Designing a minibinder against a fibronectin type-III domain-containing protein

The surface covered by the binder lay along the exposed edge of a beta sheet and its neighbouring loops, in a fibronectin type-III domain-containing protein from Euteleosteomorpha. The binder was 63 residues long. All structures and effects here were computed rather than measured, with each outcome reflecting how a structure prediction model rated the interface.

Target sequence: MDAPLNLTASEVNHRSALISWQPPIADIDNYMLTYKSADGNRKELILDAEDTWIRLEGLAETTEYTVRLQAARGLETSGIISMAFTTGNRLFATPQNCAQHLLNGESLNGVYTIYINRDANQGVQVYCDMTTDEGGWIVFQRRQNGLTDFSRKWNDYRVGFGNLEDEFWLGLDNIQKLSAQGRYELRIDMKDGQESVYANYDKFAIGDTRNLYKLRIGEYNGTAGDSLTYHQGRPFSTKDRDNDIAVTNCALSYKGAWWYKNCHRANLNGKYGESRHSQGINWYHWKGHEFSVPFVEMKMRPFNYRSISGKRRRSTPPE

Starting binder: RERYIFRNGRLFRYLGDDYYYTRRNGYIYFYIYRRGRLSDVAIMRNRPLKRALALFLRYLRRR

At the start, V41 and I43 in the binder's fifth strand formed backbone hydrogen bonds with the target strand bearing E44 and I46. The binder's helix lay across target M32, I46 and the loop around L75. Each candidate was made from, and compared with, the best design so far, called the baseline.

1. R24N and V41N were the first pair: with R24->N in the binder's third strand and V41->N in its fifth, predicted affinity decreased sharply. Binder R24 had formed a salt bridge with target E319, and V41 had paired its backbone with target E44. The candidate could not be placed reliably on the target. Asparagine generally suits strands poorly, which may have mattered, but neither mutation was tested alone.

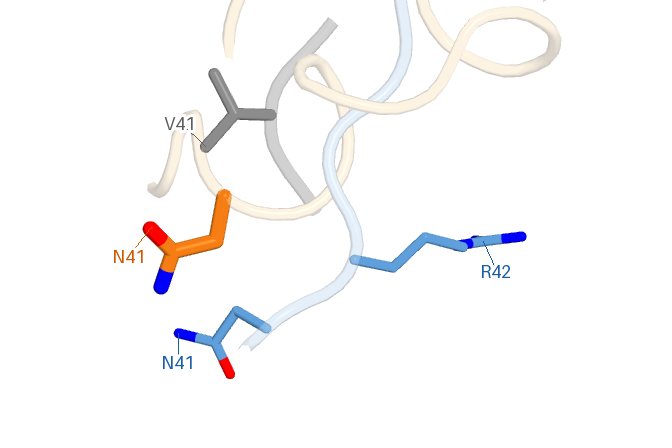
V41->N near target N41 and R42, with the candidate laid onto the earlier pose (old side chain gray, new one orange, target residues blue). Here and below, any dashes link polar atoms that lie close in one sampled model; the description keeps to bonds found in a majority of the models.

2. Y27->W, in the binder's fourth strand, increased predicted affinity. The tyrosine had rested against target P317 and P318, whereas the tryptophan touched P317 and I54. Binder L55 also gained contact with target N30. The larger ring plausibly helped by reaching nonpolar surface on the target's sheet. This candidate became the baseline.

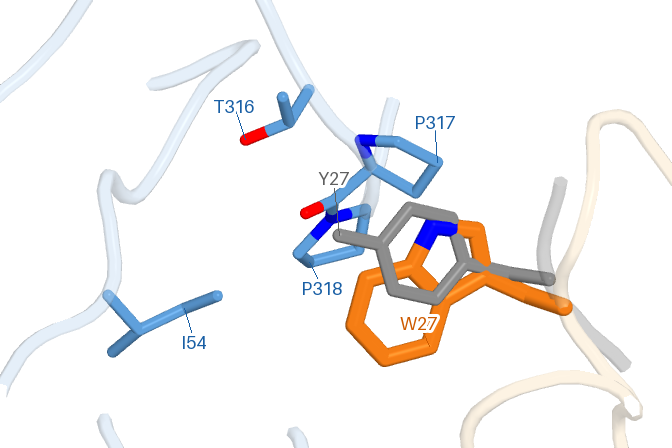
Y27->W with target I54, T316, P317 and P318.

3. With R58->Y in the binder's helix, predicted affinity decreased. The arginine had lain against target G74; the tyrosine hydrogen-bonded to that residue's backbone and touched target L75. The binder shifted, and its L55 and R62 lost contacts with target N30 while its R61 left target L75. Perhaps the rigid ring fitted only by displacing the helix.

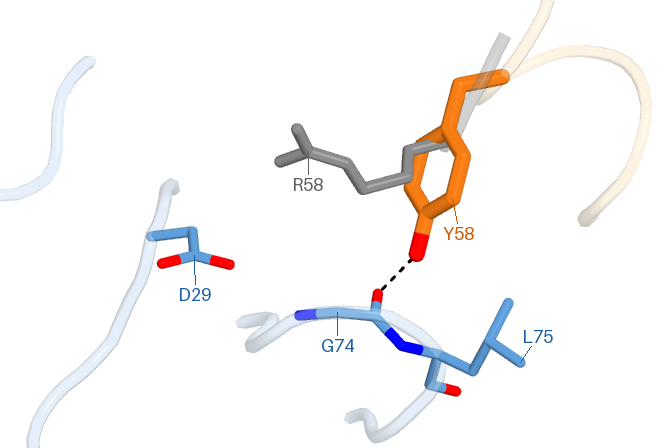
R58->Y beside target D29, G74 and L75.

4. R62->E, near the end of the binder's helix, decreased predicted affinity. The arginine had spanned target M32, A72, L75 and T77 and hydrogen-bonded to N30 and the G74 backbone. Glutamate retained only L75 and T77. A shorter, acidic side chain was probably a poor cover for this largely nonpolar patch.

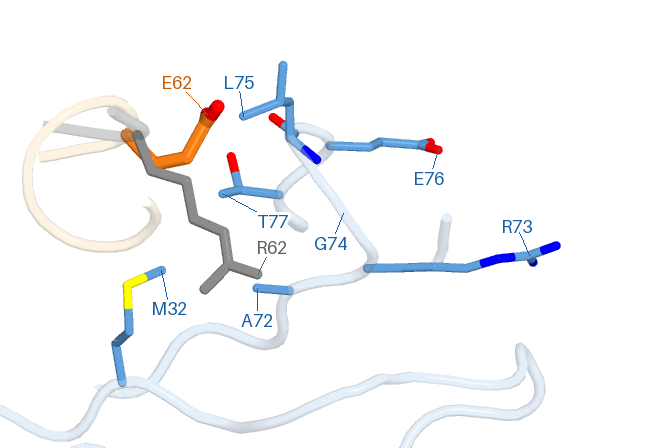
R62->E with target M32 and the stretch from A72 to T77.

5. R24->Q in the binder's third strand and Y59->M in its helix together decreased predicted affinity. The glutamine gave up the salt bridge to target E319. The methionine still touched target E44 and I46, but lacked the tyrosine's contact with M32 and hydrogen bond to E44. Contacts with target N30 and P317 also disappeared. This candidate alone could not separate the two mutations.

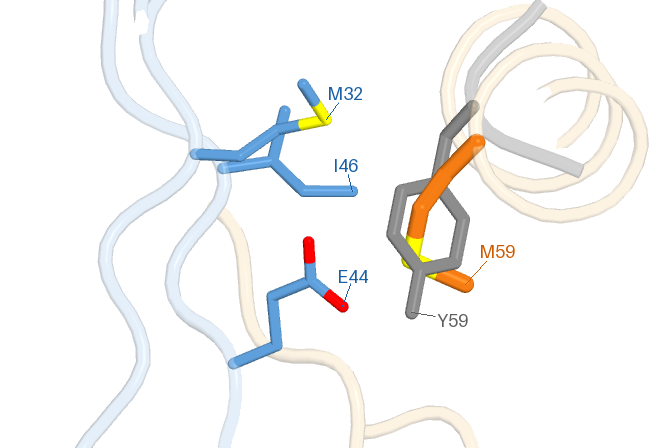
Y59->M among target M32, E44 and I46.

6. R24->Q on its own left predicted affinity about the same. The salt bridge to target E319 was again lost with no lasting replacement, so it appeared dispensable. That pointed to Y59->M as the costly mutation in candidate 5 and, less directly, cast suspicion on V41->N in candidate 1. The baseline kept R24.

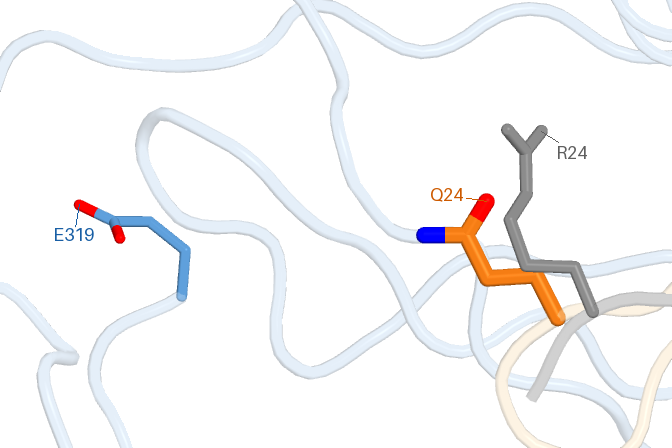
R24->Q and target E319.

7. Combining R62->E with R63->A at the binder's tail produced a large decrease in predicted affinity, and no dependable binding arrangement emerged. Binder R63 had formed a salt bridge with target E44, despite lying near the like charge of target R42. Since R62->E alone had cost less, the terminal arginine probably helped hold this end in place.

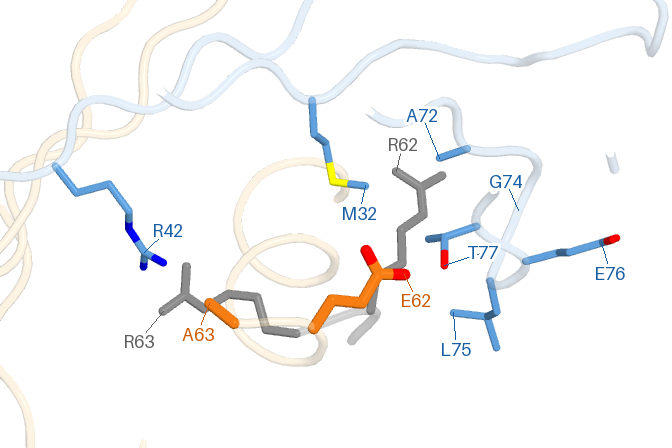
R62->E and R63->A with target M32, R42, A72, L75 and T77.

8. When A42->V in the binder's fifth strand accompanied R62->I in its helix, predicted affinity increased. The alanine had only grazed target E44 and I46, while valine settled against I46. Isoleucine gave up the arginine's hydrogen bonds but still covered target M32, L75 and T77, and binder R63 gained a hydrogen bond to target Q70. Valine favors strands and isoleucine suits a nonpolar patch, so either or both could have helped. Both entered the baseline.

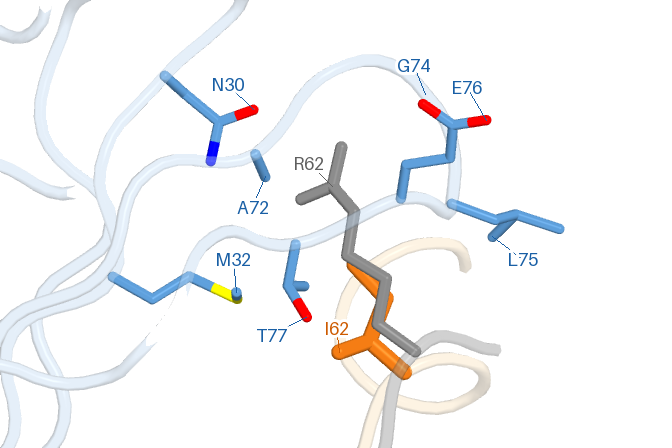
R62->I with target N30, M32, A72, L75 and T77.

9. Y59->T and R63->Q, in the binder's helix and tail, made little difference to predicted affinity. Of the tyrosine's partners, threonine kept only target I46. Glutamine traded the arginine's contacts with target M32, E44 and Q70 for hydrogen bonds to R42 and E44. Gains elsewhere, including backbone pairing between binder V41 and target R42, may have offset the losses. Neither mutation was kept.

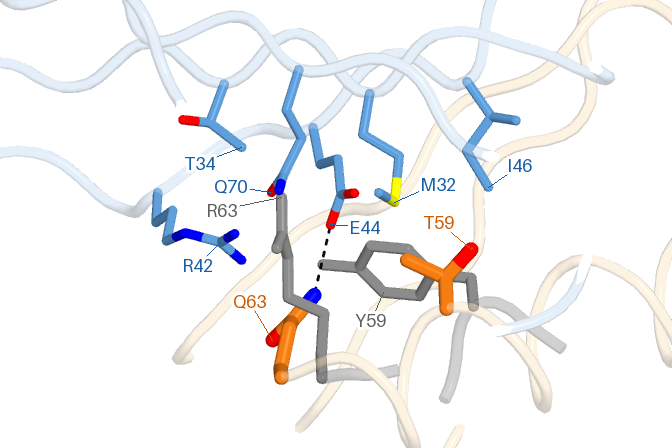
Y59->T and R63->Q with target M32, T34, R42, E44, I46 and Q70.

10. I62->D in the binder's helix decreased predicted affinity steeply. Where isoleucine had covered target M32, L75 and T77, aspartate scarcely reached L75. Nearby, binder R58 lost target D29 and G74, and binder Y59 lost target M32. As with glutamate, a likely explanation was that a short, charged side chain left the nonpolar patch uncovered.

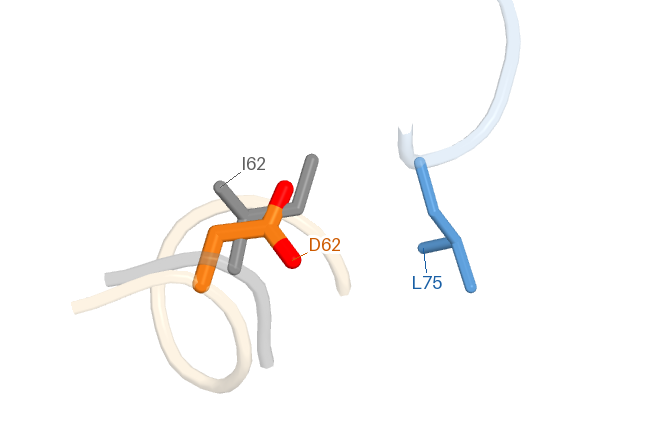
I62->D near target L75, with the old binder laid onto the new pose.

11. After R45->K in the binder's fifth strand, predicted affinity was essentially unchanged. Lysine reproduced the arginine's salt bridges with target D48 and D51, suggesting that either positive group could serve this acidic pair. The baseline retained arginine.

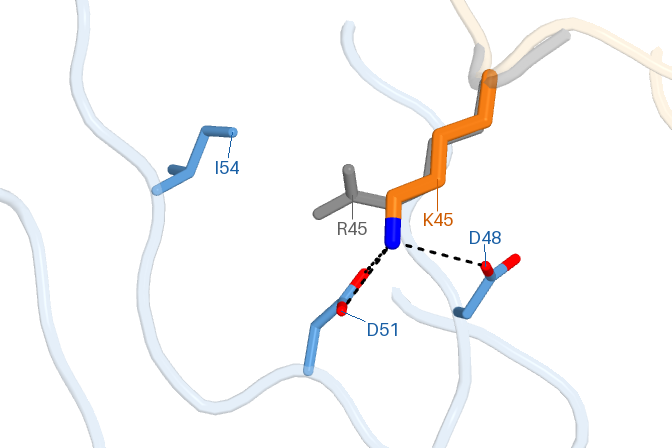
R45->K beside target D48, D51 and I54.

12. M44->F in the binder's fifth strand, together with I62->V in its helix, greatly decreased predicted affinity. Phenylalanine touched target I46 as methionine had, while valine kept target M32 and L75 but lost T77. Salt bridges from binder R47 to target D48 and from binder R58 to target D29 vanished, and binder L55 parted from target I46. Crowding by the ring, the shorter reach of valine, or both could have been responsible.

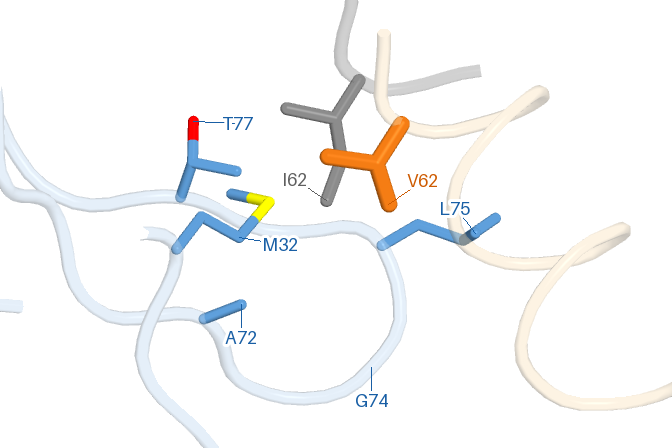
I62->V with target M32, A72, G74, L75 and T77.

13. R58->N in the binder's helix left predicted affinity roughly level and was not adopted. A hydrogen bond to the backbone of target G74 replaced the arginine's contact there and its salt bridge to target D29. Tyrosine had made the same kind of bond on an earlier baseline, consistent with its bulk having been the problem.

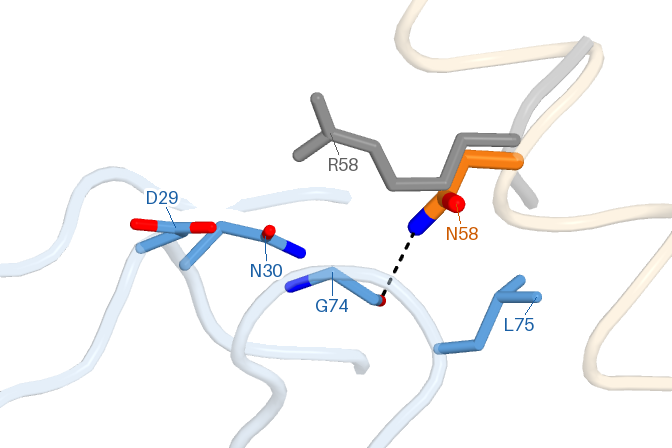
R58->N near target D29, N30, G74 and L75.

14. With Y59->I in the binder's helix, predicted affinity held about steady. Isoleucine preserved the contacts with target M32 and I46 but not the hydrogen bond to E44. Neither ring nor hydroxyl therefore seemed essential, and the contacts did not explain why methionine had fared worse on the earlier baseline. Y59 stayed.

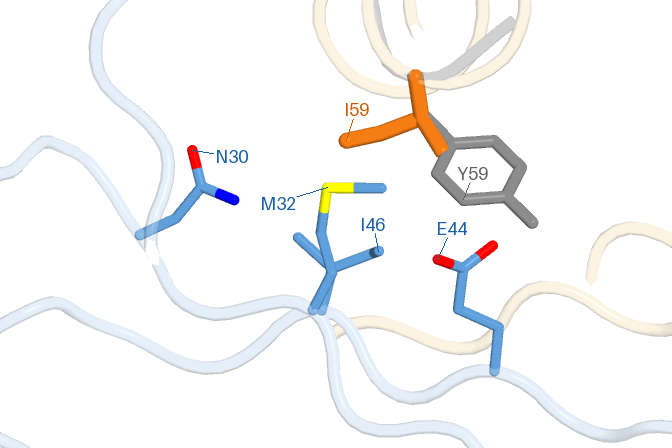
Y59->I among target N30, M32, E44 and I46.

15. D40->L, in the binder's fifth strand, brought an increase in predicted affinity. The aspartate had formed a salt bridge with target R42, whereas leucine merely brushed target K43. Binder V41 also lost its backbone bond to target E44, and binder R63 came near the like charge of target R42. These contacts did not account for the gain, though leucine's greater preference for strands might have contributed. The mutation joined the baseline.

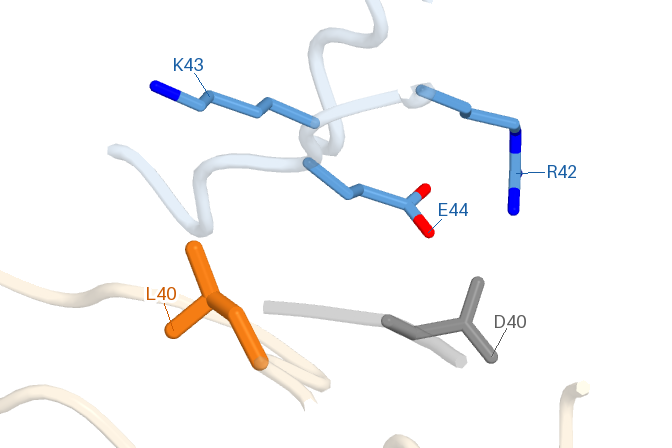
D40->L alongside target R42, K43 and E44.

16. R45->E reversed a charge in the binder's fifth strand, and predicted affinity decreased. The salt bridges to target D48 and D51 gave way to a close approach of negative charges, and binder W27 lost contact with target L47. Given that lysine had been tolerated, charge was the likely cause. The baseline stood.

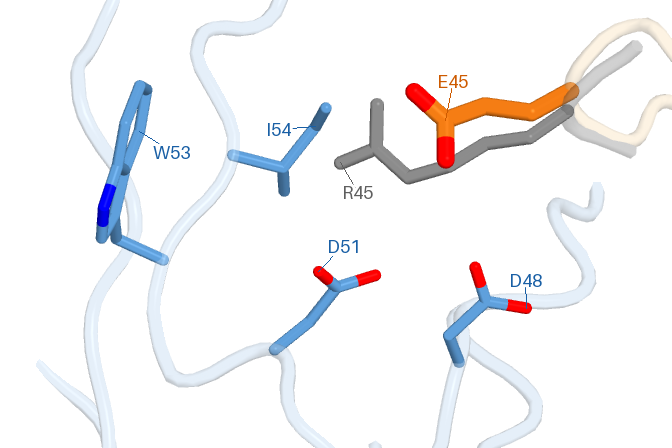
R45->E with target D48, D51, W53 and I54.

The best design was candidate 15, which carried Y27->W, D40->L, A42->V and R62->I. Its predicted affinity was far above that of the starting binder, and its interface was modelled with confidence.

Final binder: RERYIFRNGRLFRYLGDDYYYTRRNGWIYFYIYRRGRLSLVVIMRNRPLKRALALFLRYLRIR

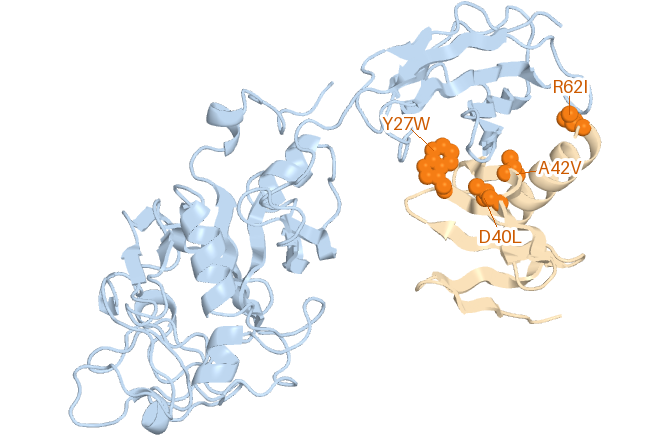
The whole final complex, with the target pale blue, the binder pale orange and side chains that differ from the start as orange spheres.

The predictions favored a binder that extended the target's sheet and covered the nonpolar surface beside it. Binder I43 paired its backbone with target E44 and I46, while binder V42, M44, L55 and Y59 gathered around target I46. Tryptophan was preferred to tyrosine at binder position 27, where it reached target L47 and I54, and leucine was preferred to aspartate at position 40. At position 62, the best designs placed isoleucine, introduced together with V42, over target M32, L75 and T77. Position 45 called for a positive side chain facing target D48 and D51, with binder R47 also bridging to D48.

Binder positions 24, 58 and 59 were more permissive, accepting glutamine, asparagine and isoleucine, respectively. The predictions disfavored acidic residues at 45 or 62, tyrosine at 58 and probably methionine at 59. They also weighed strongly against three combinations: asparagines at 24 and 41, phenylalanine at 44 with valine at 62, and glutamate at 62 with alanine at 63.